# Fitting a minibinder to a charged helix of a bacterial glutaredoxin family protein

An isoleucine sits among lysines and arginines on the last helix of our target, a bacterial glutaredoxin family protein. With a few nearby leucines, it forms a greasy strip edged with positive charge.

Target sequence: MTKPIIEVYARKDCTICDSPKGCVLCNDVKDTLGRVGAEIPFQFKEVDIDASDDLFRRFNQDIPTVFINGKKAFKFKVDETEFRKKLRKEIIKAKLLSLRNQKAAT

Starting minibinder, 76 residues: SLSERYRRRAFRLLRRILRILRRIIPRISARKRPYARRVFDLSRELLEEAMAGGVDYEEVLEMARMLRREVERVMQ

Folding the sequences together gives this model.
Amino acid sequence: MTKPIIEVYARKDCTICDSPKGCVLCNDVKDTLGRVGAEIPFQFKEVDIDASDDLFRRFNQDIPTVFINGKKAFKFKVDETEFRKKLRKEIIKAKLLSLRNQKAAT
Amino acid sequence: SLSERYRRRAFRLLRRILRILRRIIPRISARKRPYARRVFDLSRELLEEAMAGGVDYEEVLEMARMLRREVERVMQ
Repeated sequence: MTKPIIEVYARKDCTICDSPKGCVLCNDVKDTLGRVGAEIPFQFKEVDIDASDDLFRRFNQDIPTVFINGKKAFKFKVDETEFRKKLRKEIIKAKLLSLRNQKAAT
Repeated sequence: SLSERYRRRAFRLLRRILRILRRIIPRISARKRPYARRVFDLSRELLEEAMAGGVDYEEVLEMARMLRREVERVMQ
């Protein structure tokens, strides 16, 4: 069964605290993901928007933005309760799709 | 509302799936029983998440219809 993929679009240099508000939001999101990740499995990927001019132009006013399996789910803040609900639903969907694929193989 | 209609349809379908599976699991072949039990467990988990609220009921209904198709395959 495939773990849900959680992508956070952010700026890595925010952790140097040159942008106080942006750093707080990004750190709060990562803290929330860490707490949930201790209980519910997912794959975490951080996307640094400074890595390309295109990403910076598209997201510089929208960090942090959180995607769950490629679908935008949160911007700026992550409600822990809502994140847990979305994650549990994605796991149920993954189990269902995996079940169908096993049947198709036989 | 449209969401409330999806909610009612999803709950009705999921409850029906669970009723069917409870009845047939002891009566189907031992070979099929593990698969049918997995379909039952997923249907119950989905109903529990839907009852907790804060979900997209159109998506829940779509998933319930996928589960119904798996019940039909078990019964074949």

The binder lays its second and third helices along target residues I92, L96 and L99, while its glutamates pair with the surrounding charges. Every structure and outcome here comes from computational prediction, and none has been confirmed by experiment. Each mutant changes the binder and is compared with the best design so far, from which it is made.

## L to F at position 67

Q: What does L to F at position 67, in helix 3, do?

A: The mutant comes out ahead in the prediction. Both leucine and phenylalanine rest against target L96, so the partner is unchanged, but the larger ring may cover it more fully. F67 is carried forward.

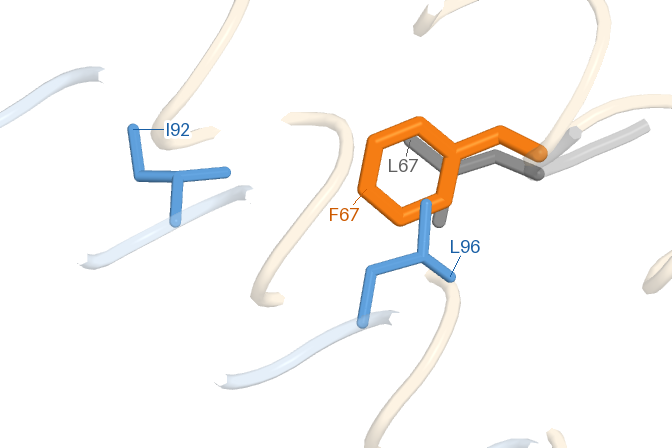
L to F at position 67 beside target I92 and L96, with the old side chain gray, the new one orange and target residues blue. These views use one predicted model apiece and draw its polar contacts as dashes; the text counts only contacts that most of the models share.

## E to A at position 70

Q: How does E to A at position 70, further along helix 3, fare?

A: It is predicted to be neutral. E70 lies against target R100 and forms a salt bridge with it, whereas alanine makes no lasting contact. A new salt bridge between binder E49 and target K85 may offset the loss. E70 stays.

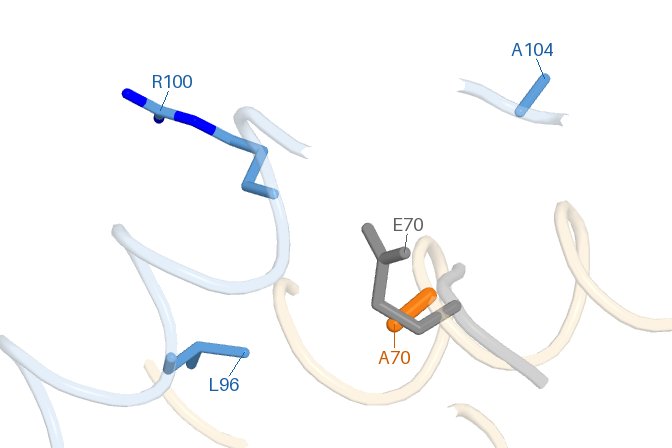
E to A at position 70, with target L96, R100 and A104.

## R to H at position 31, E to W at position 59

Q: What happens with R to H at position 31, in helix 2, plus E to W at position 59, in helix 3?

A: The pair is predicted to bind far more weakly and is dropped. Histidine loses R31's hold on target T106. Tryptophan touches target K89 and I92 but cannot keep E59's salt bridge to K89, and binder M63 shifts from those two residues to L96. Lost charge pairing and added bulk are plausible causes, though neither mutation is tested alone.

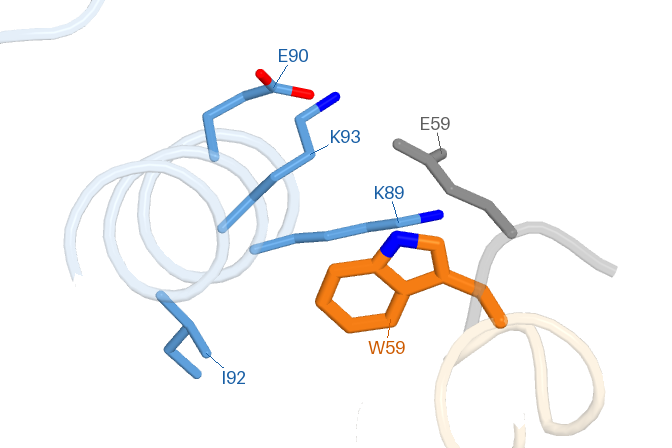
E to W at position 59, with target K89, E90, I92 and K93.

## R to K at position 31

Q: Does R to K at position 31 make a difference?

A: The prediction hardly moves. Arginine leans on T106, the target's last residue, and hydrogen bonds to its backbone. Lysine keeps the charge but neither contact, suggesting that this hold on the tail is worth little. R31 remains.

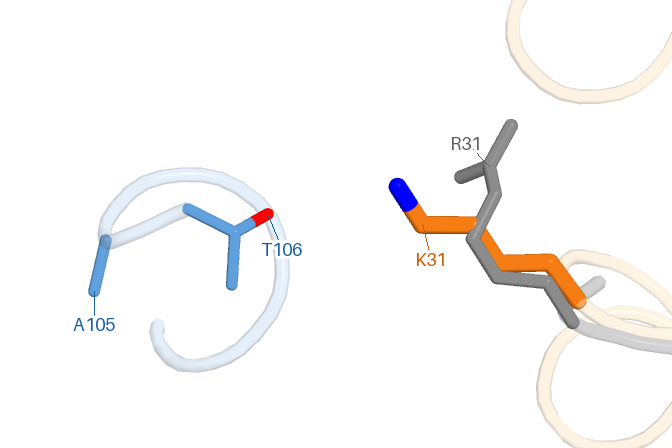
R to K at position 31, with target A105 and T106.

## Y to F at position 35, E to Y at position 59

Q: What about Y to F at position 35, in helix 2, with E to Y at position 59?

A: By the model, this mutant is far less likely to bind, and it is set aside. Beforehand, Y35 touches target L99 and E59 pairs with target K89. The mutations remove a hydroxyl and a negative charge, but the mutant cannot be placed reliably on the target, so there are no new contacts to explain the result.

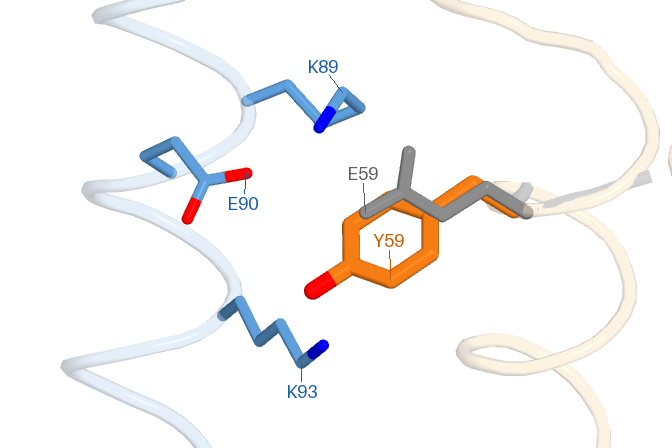
E to Y at position 59, overlaid on the earlier design's pose, with target K89, E90 and K93.

## R to I at position 31, V to M at position 39

Q: How do R to I at position 31 and V to M at position 39, both in helix 2, perform?

A: They come out behind in the prediction and are not kept. Isoleucine lets go of target T106, while methionine, like valine, only grazes target L99. Binder Y35 gains a contact with target K103. Since lysine loses T106 at no apparent cost, these contacts leave the decline unexplained.

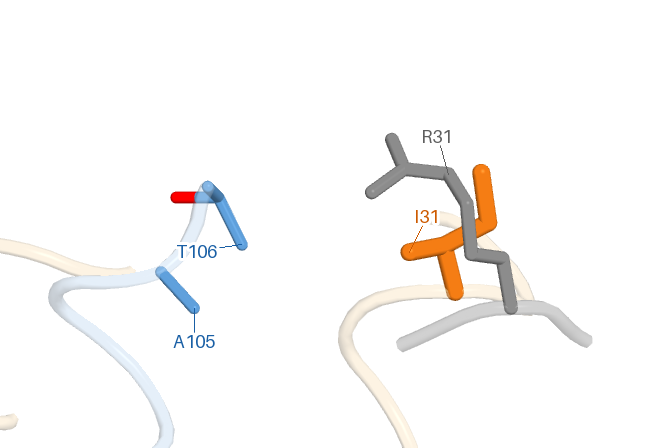
R to I at position 31, with target A105 and T106.

## R to W at position 31

Q: What does a large aromatic do here, in R to W at position 31?

A: Predicted binding is about the same. Tryptophan gives up target T106 and finds no stable replacement, another sign that this position is peripheral. The best design so far is unchanged.

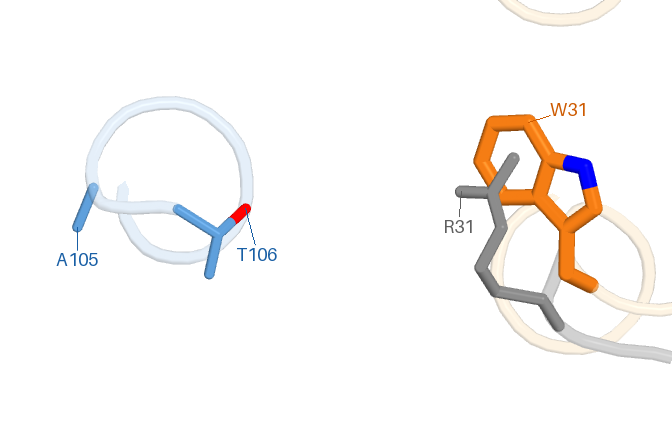
R to W at position 31, with target A105 and T106.

## E to F at position 49, F to L at position 67

Q: What follows from E to F at position 49, late in helix 2, with F to L at position 67?

A: The mutant is predicted to bind more tightly. E49's salt bridge to target R88 gives way to a ring that spans K85, R88, K89 and I92. Lysine and arginine have long hydrocarbon stems, which probably join I92 in cradling it. L67 still meets target L96, binder E45 gains a salt bridge to target K95, and binder M63 moves toward L96.

Because the change at 67 undoes an earlier gain, F49 is the likelier contributor, although it is not tested alone. Both mutations are carried forward.

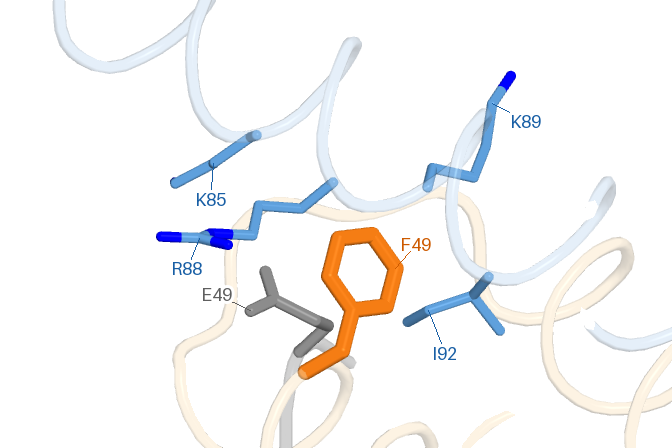
E to F at position 49, with target K85, R88, K89 and I92.

## L to Y at position 42, E to L at position 70

Q: Where do L to Y at position 42, in helix 2, and E to L at position 70 take the design?

A: Together they are predicted to be beneficial. Tyrosine keeps the old contacts with target K95 and L96 and trades I92 for L99. E70 only brushes target R100 by this stage, whereas L70 settles against both L99 and R100. Fuller burial of L99 from both helices may explain the gain. This becomes the best design so far.

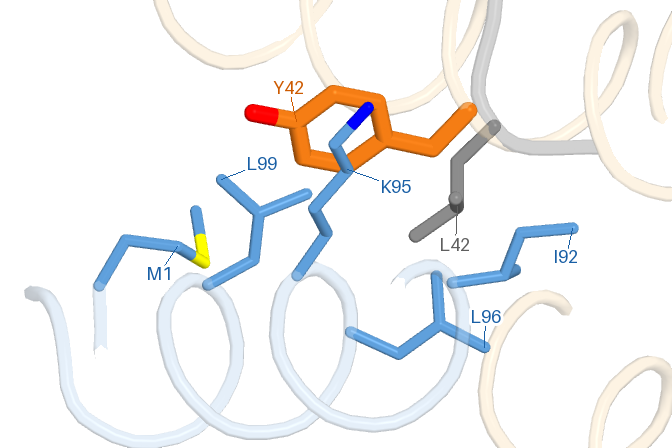
L to Y at position 42, with target M1, I92, K95, L96 and L99.

## L to Y at position 46, F to I at position 49

Q: What if helix 2 takes L to Y at position 46 and F to I at position 49?

A: The model rates this mutant less likely to bind. Position 46 moves from target I92 to K89, while I49 retains target R88 and K89 but loses K85 and I92. Binder Y42 picks up I92, perhaps too little compensation, and E45's salt bridge to target K95 also disappears. Neither mutation is kept.

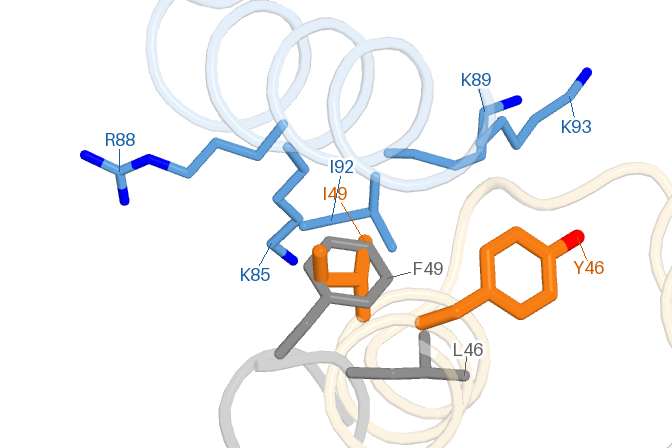
L to Y at position 46 and F to I at position 49, with target K85, R88, K89, I92 and K93.

## F to Y at position 49, L to R at position 67

Q: How does the design respond to F to Y at position 49 and L to R at position 67?

A: It falls far behind in the prediction. Tyrosine keeps the ring's contacts except target K85. Arginine still reaches target L96, but brings a positive charge to a greasy spot on an already positive helix, which is probably costly. Binder Y35 and R73 also lose contacts with the target's tail. The two effects cannot be separated, and both mutations are dropped.

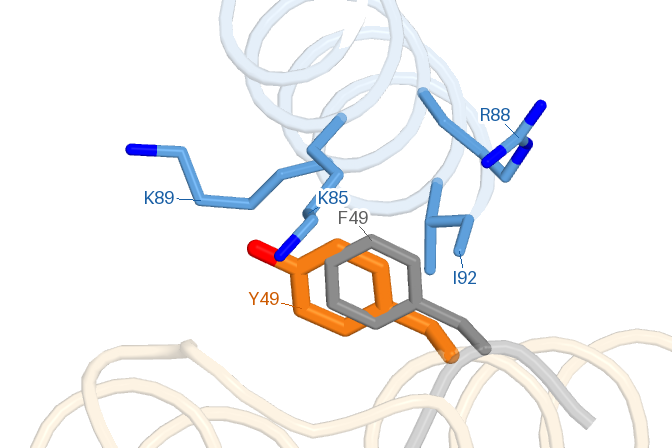
F to Y at position 49, with target K85, R88, K89 and I92.

## F to E at position 49, M to F at position 63

Q: What comes of F to E at position 49 alongside M to F at position 63, in helix 3?

A: The combination is predicted to be strongly deleterious and is discarded. Glutamate touches target R88 and I92 but loses K85 and K89, without recovering its old salt bridge. F63 meets the same target residues as methionine: K89, I92, K93 and L96. Losing the ring at 49 probably hurts, and a rigid ring at 63 may also fit less well.

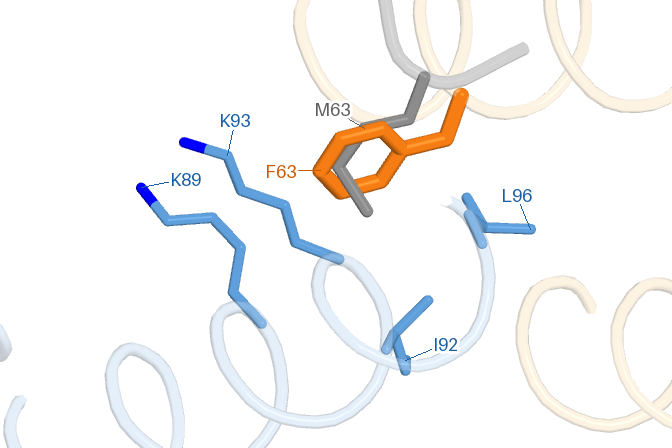
M to F at position 63, with target K89, I92, K93 and L96.

## E to R at position 45

Q: What is the effect of E to R at position 45, in helix 2?

A: Weaker binding is predicted. Glutamate rests on target I92 and forms a salt bridge with K95. Arginine merely skims I92 and offers a like charge to K95, so both packing and electrostatics plausibly suffer. E45 stays.

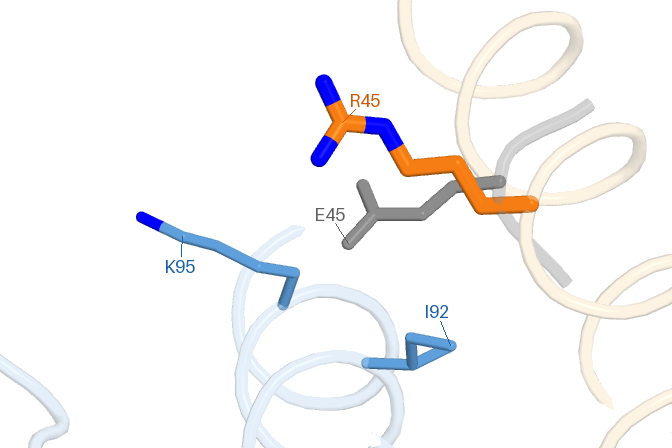
E to R at position 45, with target I92 and K95.

## Y to L at position 42, G to E at position 54

Q: How about Y to L at position 42 with G to E at position 54, in the loop between helices 2 and 3?

A: The prediction comes out level, so the best design so far stands. Leucine covers target K95, L96 and L99 as tyrosine does, and adds I92. Position 54 keeps its hydrogen bond to target K85, which uses the binder's backbone. Tyrosine seems dispensable at 42, unless E54 masks its loss.

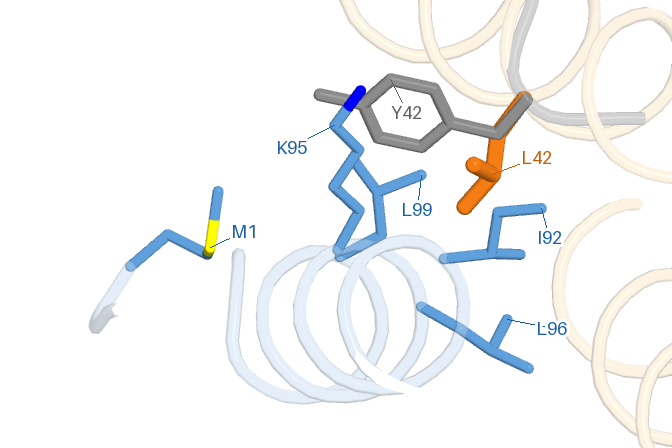
Y to L at position 42, with target M1, I92, K95, L96 and L99.

## L to G at position 46, M to D at position 63

Q: What do L to G at position 46 and M to D at position 63 do together?

A: They make binding much less likely, by the model. Glycine has no side chain to replace L46 against target I92, and it tends to destabilize helices. Aspartate keeps only target L96, losing K89, I92 and K93. Together they probably hollow out the hydrophobic center, and neither is kept.

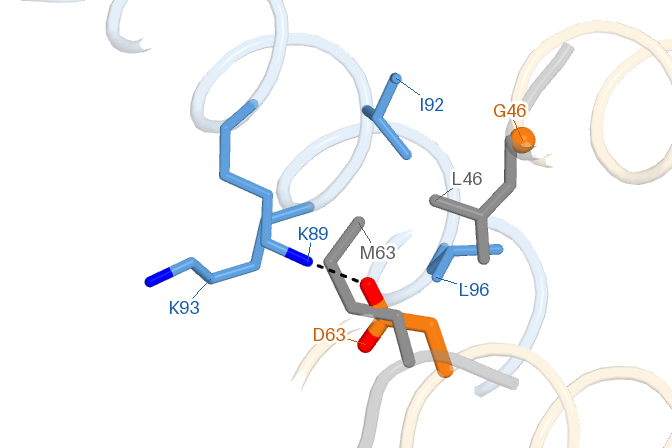
L to G at position 46 and M to D at position 63, with target K89, I92, K93 and L96.

## M to L at position 63

Q: How does M to L at position 63 compare?

A: This mutation is predicted to be neutral. Leucine holds target K93 and L96 but no longer reaches K89 or I92. Binder F49 already covers both, which may explain why a shorter hydrophobic side chain suffices. M63 is retained.

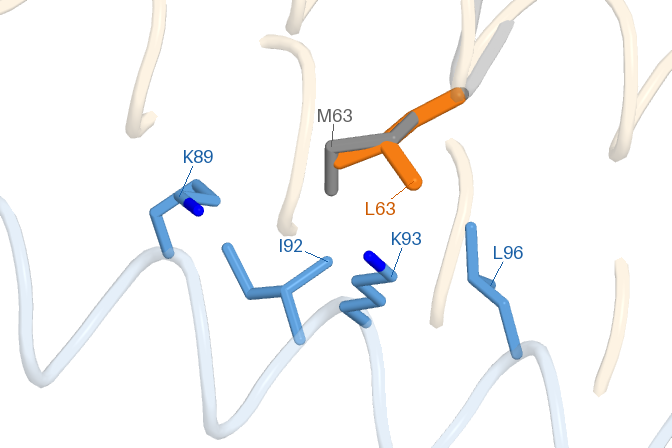
M to L at position 63, with target K89, I92, K93 and L96.

## What this target wants from a binder

The best design overall carries L to Y at position 42, E to F at position 49 and E to L at position 70. It comes out far ahead of the start in the prediction, with a confidently modelled interface.

Final sequence: SLSERYRRRAFRLLRRILRILRRIIPRISARKRPYARRVFDYSRELLEFAMAGGVDYEEVLEMARMLRRLVERVMQ

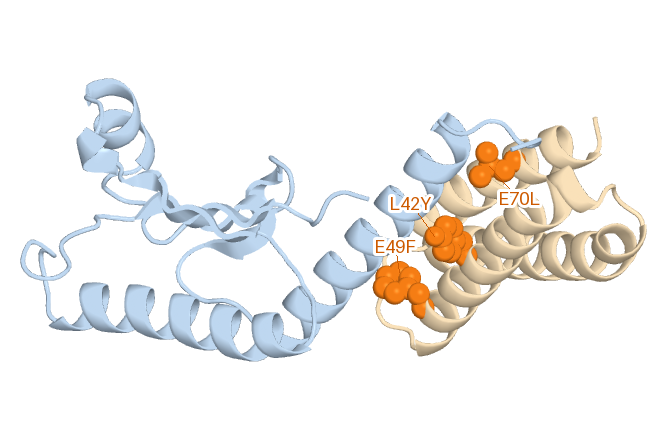
The whole final complex, with the target pale blue, the binder pale orange and side chains that differ from the start as orange spheres.

The predictions favor continuous hydrophobic cover over target I92, L96 and L99. On binder helix 2, that means phenylalanine at 49 among the lysine and arginine stems, leucine at 46, and tyrosine or probably leucine at 42. On helix 3, it means methionine or leucine at 63, leucine or phenylalanine at 67, and leucine at 70, though that last choice is tested only in combination.

At the edges, the favored designs keep glutamates at 45 and 59, facing target K95 and K89, while position 31 tolerates lysine or tryptophan. The predictions argue against a positive charge at 45. With less certainty, since these mutations come in pairs, they also argue against aromatics at 59, charges at 63 or 67, and giving up L46 or F49.